A nanobody against a bacterial PIG-L deacetylase family protein

Target sequence: MQKEKEAGRAAERLGVKVRSLGLRDAFLPSDDETALDVCDVIRELKPEIVITHWRGSWHKDHRAAAHLTQTGIFYAALPTVVSDHAAHTPQLLLFGENWEDDDGFRPEHLVDVSDGFEAWSEAVKEYELARGLSSFPYVDYYSALYRLRGCLRGTRYAQAFAAASHSWNAGSGLFAPPFGKGPGR

Starting nanobody: QVQLVESGGGSVQAGGSLRLSCAASGNTSSIVFMGWFRQAPGKEREGVAALLTDNGITYYADSVKGRFTVSLDNAKNTVYLQMNSLKPEDTALYYCAAIVLLRDPDTGKRYAMDYWGQGTQVTVSA

Predicted complex (target, then binder):
Amino acid sequence: MQKEKEAGRAAERLGVKVRSLGLRDAFLPSDDETALDVCDVIRELKPEIVITHWRGSWHKDHRAAAHLTQTGIFYAALPTVVSDHAAHTPQLLLFGENWEDDDGFRPEHLVDVSDGFEAWSEAVKEYELARGLSSFPYVDYYSALYRLRGCLRGTRYAQAFAAASHSWNAGSGLFAPPFGKGPGR
Amino acid sequence: QVQLVESGGGSVQAGGSLRLSCAASGNTSSIVFMGWFRQAPGKEREGVAALLTDNGITYYADSVKGRFTVSLDNAKNTVYLQMNSLKPEDTALYYCAAIVLLRDPDTGKRYAMDYWGQGTQVTVSA
């Protein structure tokens, strides 16, 4: 409830749409039902670019979100996974840079975010205010980070992304089949 | 239920070739994904090559891209892994795996199950 109101206010300020799956914070399930919900969203919206958290994040929920996104992409590509919408494969999966997640992250794409930075800053300030004085100083940190990336790109501000490989490898690919139950016996 | 049986492993000198086979039996019509994994001694199991059974699109690990080719014979329900230009680093136990999409009869929700073969050893001498 409270987090949905905060997300709604942030979305309005940024001019974007929000879809909530209604999952608990810190207990994001990595199951097929949730991955199939992601599949349905991908098929409905037909994105060419999908952005998720860094797959090597130390945060459990960030790793789960990345994996669910990759498995959702796997299911979305399969015509035998029948839903209200036709199969769809996005062109690109990007992993966002996060303040805690530098293990193995490679800033392969620097996107100029100068025109949107002020709106982003105002949206994050509302989030920080709602969470109180103990919250991480997101505006200060990401303002400095985006300035640094901007210097590398030749813009005032930039955001870095790692890109998923189109090759199949452990966790860094465009999709992740739902293995992980171990050898079949 | 799906059963997978690998064959074609063996020993070969560096630069050589091998072809692995994985025959699927049982309820094979529900298979949506087939792939090869490998595990070297003291290392974690890793994906090698795979294909989507619906459309034949293939995927490869970076370490094998250009050297290995995965293919499917639908008539035999058999997936192959052609391994060329083998290196000592390719030495591992190679597993065939499949993803089957099922429906829970109690909830009506669809879910995936993975099935694995017993593995076939590939040894590449320097």

The site on this PIG-L family protein combined helical residues (Asp32, Leu36, Phe74, Tyr75) with loops at Leu78–Val82 and around Trp168, Phe175 and Pro178. All structures and outcomes here were computed, and real binding may differ. Numbering is sequential along each chain rather than by antibody convention. Swapped residues are always the binder's, and the partners they touched are the target's.

Trial 1 swapped Ile99 to Phe in CDR3, where isoleucine lay against the target's Pro177, Pro178 and Phe179. The predicted effect was much weaker binding. No reliable pose emerged, so a poor fit of the ring in these surroundings was only a conjecture.

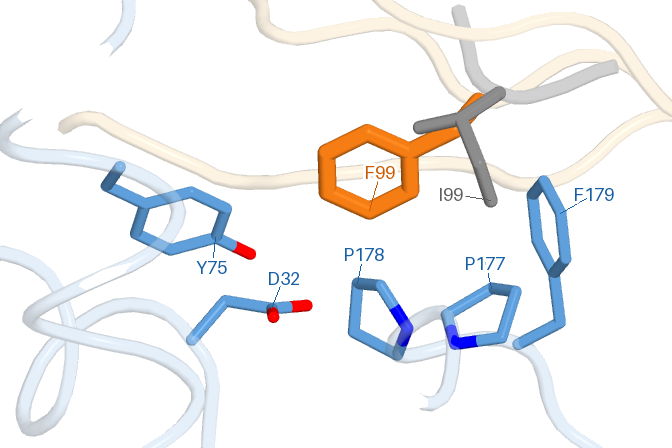
Ile99 to Phe, old side chain gray and new orange, with the target's Pro177, Pro178 and Phe179 in blue. Each close-up shows one of several predicted models, with close polar atoms joined by dashes; the text goes by what most predictions agree on, which may be fewer bonds.

Trial 2 combined Phe33 to Gly in CDR1 with Leu101 to Gln, Arg110 to Gly and Tyr111 to Phe in CDR3. Phe33 had touched Phe74, Trp168, Pro177 and Phe179; Leu101, Tyr75 and Val81; Arg110, Leu36 and Val82; and Tyr111, Asp32. The variant was predicted to bind far more loosely than the incumbent, the best design so far. It could not be placed with confidence, perhaps because it had shed so much nonpolar surface.

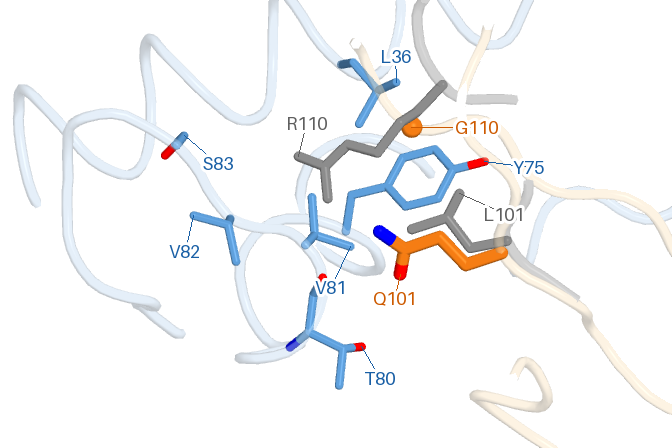
Arg110 to Gly and Leu101 to Gln, overlaid on the earlier pose near the target's Leu36, Tyr75 and Val82.

Trial 3 swapped Tyr59 to Phe in CDR2, and Tyr111 to Phe and Asp114 to Thr in CDR3. These had contacted Phe175, Asp32 and Phe179, respectively. The model suggested much lower affinity. The complex was too uncertain to implicate either lost hydroxyl or the lost charge.

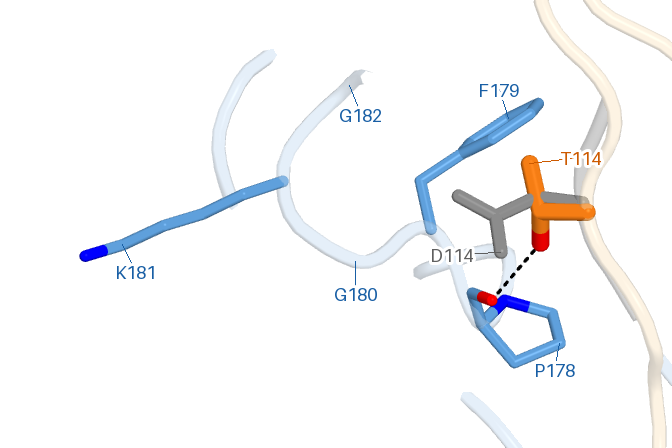
Asp114 to Thr beside the target's Phe179 and Gly180.

Trial 4 swapped Tyr59 to Leu, Ile99 to Val and Arg110 to Phe, altering the partners of the target's Phe175, Pro177–Phe179, and Leu36 and Val82. Binding was expected to drop sharply. No dependable arrangement remained to explain why.

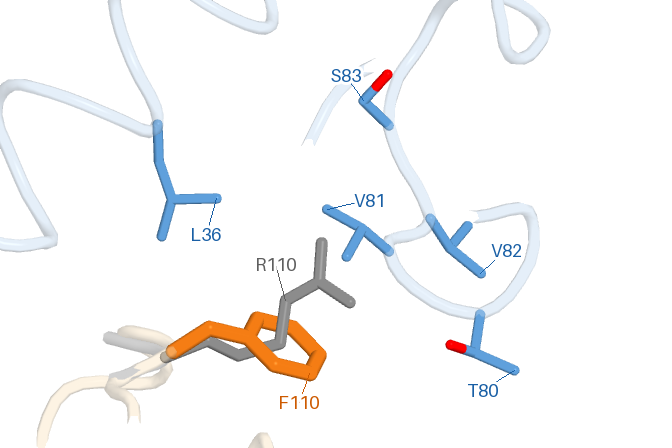
Arg110 to Phe, overlaid on the earlier pose near the target's Leu36 and Val82.

Trial 5 swapped Phe33 to Tyr, Leu52 to Ile, Ile99 to Tyr and Tyr115 to Ser. Phe33 and Ile99 had shared Pro177 and Phe179, Leu52 in CDR2 had met Phe74 and Leu78, and Tyr115 had no lasting partner. The computed effect was far weaker binding. The pose was unresolved, though burying two new hydroxyls may have been costly.

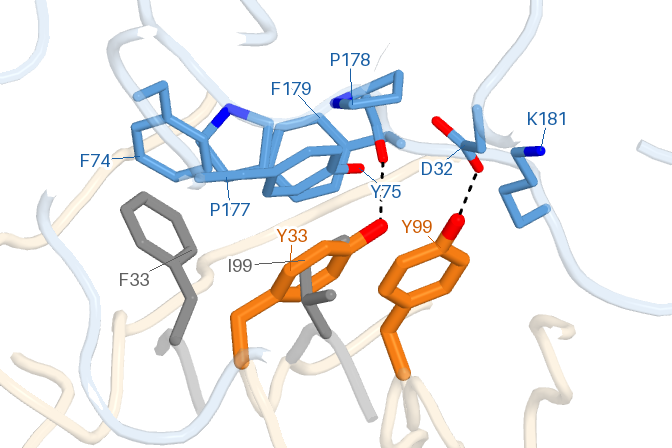
Phe33 to Tyr and Ile99 to Tyr near the target's Phe74 and Pro177–Phe179.

Trial 6 swapped Lys109 to Asn in CDR3, where lysine rested on Glu33. The prediction was a much looser binder, with no clear placement. A short, neutral amide may have lacked lysine's reach and attraction toward this acidic patch.

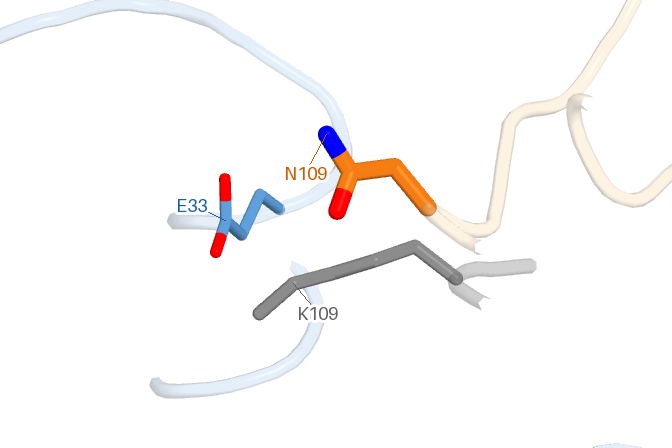
Lys109 to Asn beside the target's Glu33.

Trial 7 swapped Phe33 to Trp, Gly35 to Ile, Ile99 to Phe and Leu101 to Trp. Gly35 in CDR1 had grazed Trp168, while the others covered nonpolar residues including Phe74, Pro178 and Val81. Modelling left affinity far lower and the geometry in doubt. Four enlargements together may have crowded the interface.

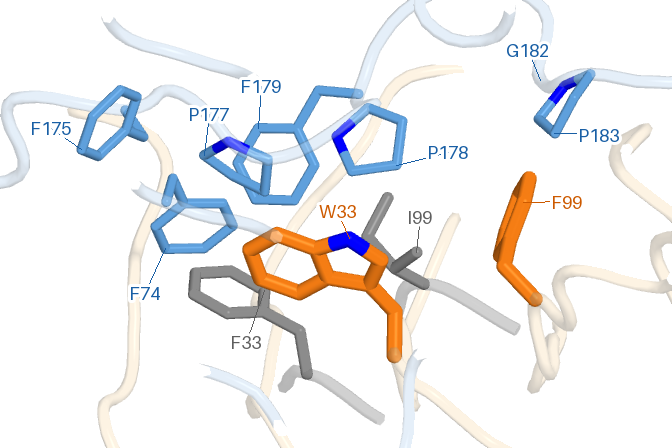
Phe33 to Trp and Ile99 to Phe near the target's Phe74, Phe175 and Pro178.

Trial 8 swapped Arg110 to Val, replacing a residue that leaned on Leu36 and hydrogen-bonded to the Val82 backbone. Binding was expected to go down. No trustworthy pose was found, but valine's inability to donate a side-chain hydrogen bond was a plausible cause.

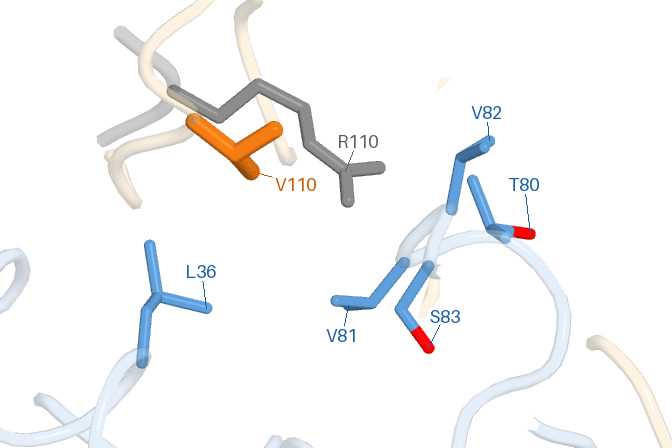
Arg110 to Val near the target's Leu36 and Val82.

Trial 9 swapped Tyr59 to Met, where the ring had lain on Phe175. The predicted effect was stronger binding, and this variant became the incumbent. Methionine touched both Trp168 and Phe175, and the binder's Ile57, Lys65 and Tyr111 gained contacts with Phe175, Ser167 and Pro183, respectively. A flexible, polarizable thioether probably suited the two aromatic rings better than rigid tyrosine.

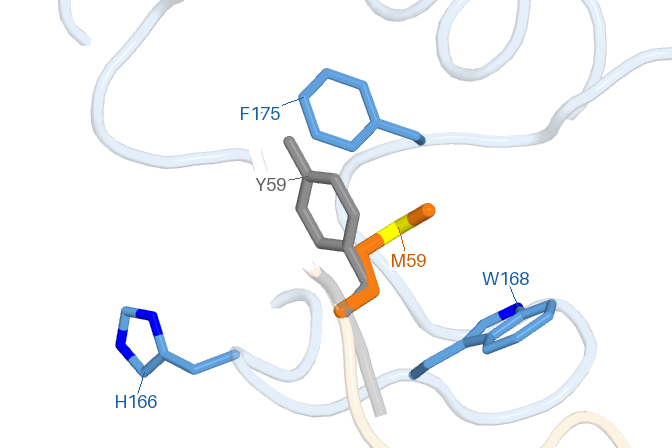
Tyr59 to Met beside the target's His166, Trp168 and Phe175.

Trial 10 swapped Phe33 to Leu, Asn55 to Met, Leu101 to Asn and Asp114 to Asn. Phe33 and Leu101 had supplied nonpolar packing. Asn55 in CDR2 had touched Pro79 and hydrogen-bonded to the Ala77 backbone, and Asp114 had done likewise with Phe179 and Gly180. The variant was computed to be far looser than the incumbent. Without a settled pose, lost packing could not be distinguished from lost hydrogen bonds.

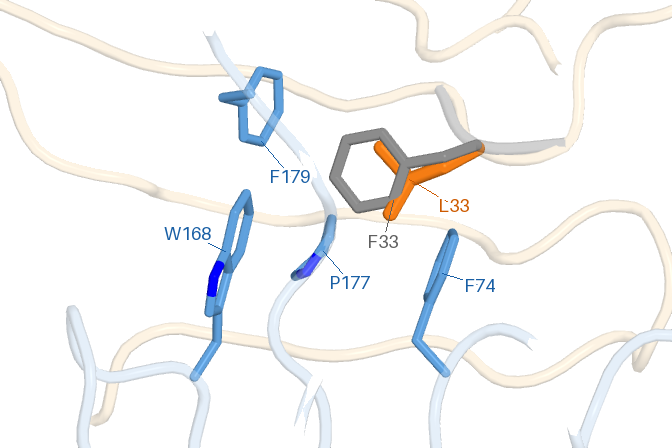
Phe33 to Leu, overlaid on the earlier pose near the target's Phe74 and Trp168.

Trial 11 swapped Val32 to Ile in CDR1, with Leu52 to Val and Asn55 to Asp. The first two had shared Phe74 and Leu78, while Asn55 met Ala77 and Pro79. The model suggested higher affinity, and all three were carried forward. Ile32 reached Tyr75, Leu78, Thr80 and Val81, and its backbone hydrogen-bonded to Thr80. Val52 kept only Leu78, Asp55 had no stable partner, and the binder's Asp54 lost its hydrogen bonds to Thr80. Broader packing by Ile32 may have outweighed these losses, although no swap was tested alone.

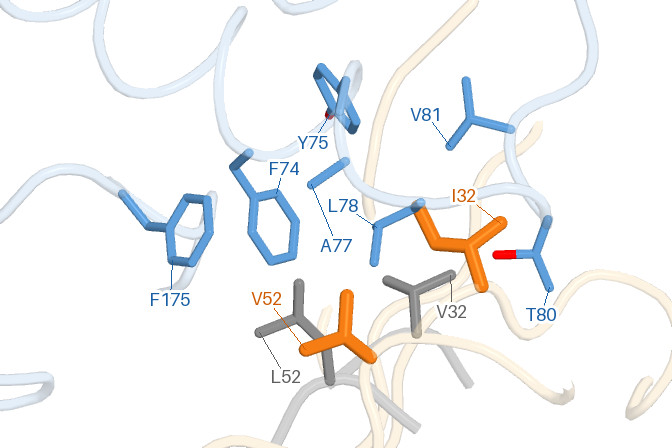
Val32 to Ile and Leu52 to Val near the target's Tyr75, Leu78 and Thr80.

Trial 12 swapped Asp54 to Asn in CDR2, and Ile99 to Phe, Leu102 to Val and Ala112 to Val in CDR3. Ile99 had touched Phe74, Pro178 and Phe179; Ala112 had touched Pro178 and bonded through its backbone to Asp32; the others lacked persistent contacts. Binding was expected to go up, giving a new incumbent. The pose shifted, and Val112 lay against Asp32 and Leu36, its backbone hydrogen-bonded to Glu33. Asn54 met Thr80, Phe99 touched only Pro178, and Val102 stayed free. Phe99 had fared badly alone, so the shift or the other accumulated swaps presumably accommodated it.

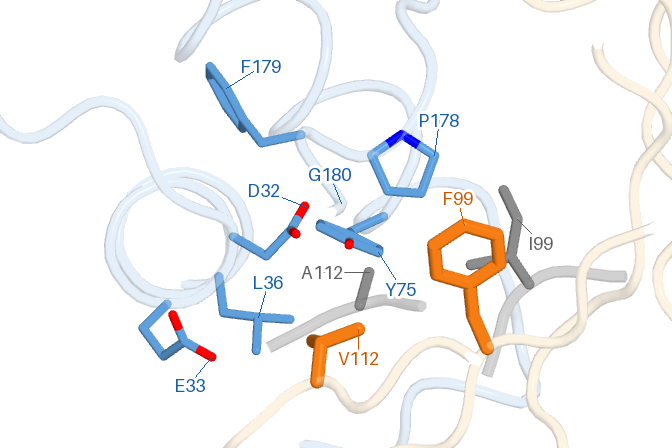
Ala112 to Val and Ile99 to Phe near the target's Asp32, Leu36 and Pro178.

Trial 13 swapped Phe33 to Val, where the ring now touched Phe74, Leu78, Trp168 and Pro178. The modelled effect was much weaker binding, with no convincing pose. Valine was probably too small to bridge these separate stretches of the target.

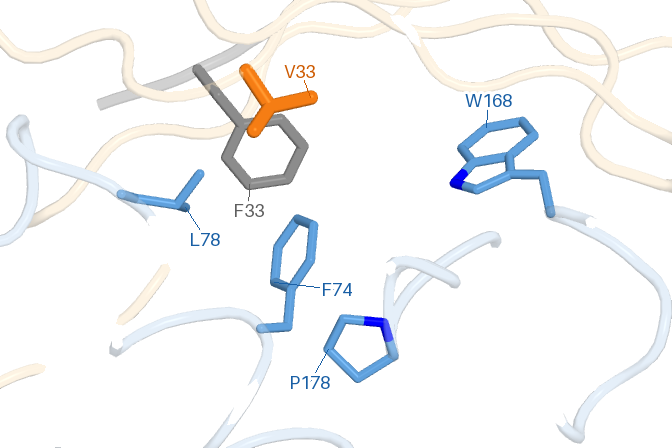
Phe33 to Val among the target's Phe74, Leu78, Trp168 and Pro178.

Trial 14 swapped Ile32 to Phe, Phe99 to Met and Arg103 to Gly. Ile32 had engaged Tyr75, Thr80 and Val81, Phe99 had met Pro178, and Arg103 in CDR3 had brushed Val82. The binder was predicted to become far looser. Its placement was uncertain, leaving crowding at position 32 as just one possibility.

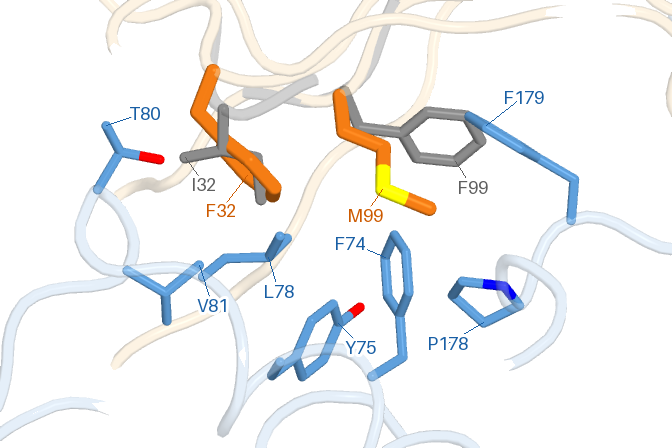
Ile32 to Phe and Phe99 to Met near the target's Tyr75, Thr80 and Pro178.

Trial 15 swapped Val52 to Ile, Phe99 to Ser, Tyr111 to Lys and Val112 to Ile. Val52 had touched Leu78 and Thr80; Phe99, Pro178; and Val112, Asp32, Glu33 and Leu36. Tyr111 had only skimmed Glu33. The model suggested far lower affinity. In a shifted pose, Ile52 moved to Phe74, Ile112 added Tyr75, Lys111 grazed Leu36, and Ser99 held nothing consistently. The binder's Phe33 and Phe37 both left Trp168, and Ile32 lost its hydrogen bond, which together may explain the decline.

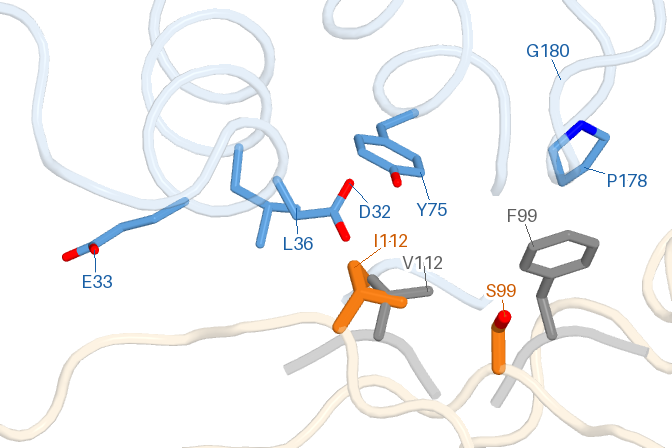
Val112 to Ile and Phe99 to Ser near the target's Leu36, Tyr75 and Pro178.

The best design carried the swaps of trials 9, 11 and 12. Its interface was confidently modelled, and its predicted binding far exceeded that of the start.

Final sequence: QVQLVESGGGSVQAGGSLRLSCAASGNTSSIIFMGWFRQAPGKEREGVAALVTNDGITMYADSVKGRFTVSLDNAKNTVYLQMNSLKPEDTALYYCAAFVLVRDPDTGKRYVMDYWGQGTQVTVSA

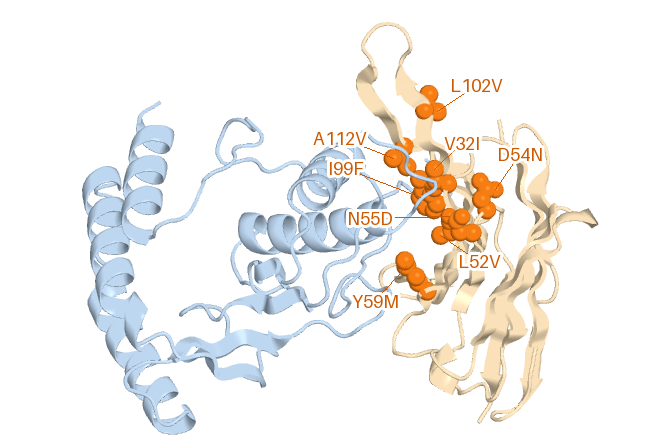
The final complex, target pale blue and binder pale orange, with side chains changed from the start as orange spheres.

The predictions favored a binder with a nonpolar center: Phe33 and a flexible Met59 against the target's Phe74 and Trp168. As parts of combined swaps, they also favored branched Ile32 and Val52 along the target's Leu78–Val81 loop, and Val112 against Leu36. Polar residues lined the edges, where the binder's Arg110 formed salt bridges with Asp37 and Asp40, and its Tyr60, Asp62 and Lys65 hydrogen-bonded along Ser165–Trp168. The predictions disfavored shrinking the binder's Phe33, putting short neutral residues in place of Lys109 or Arg110, enlarging several central side chains at once, and introducing Phe99 without accompanying changes.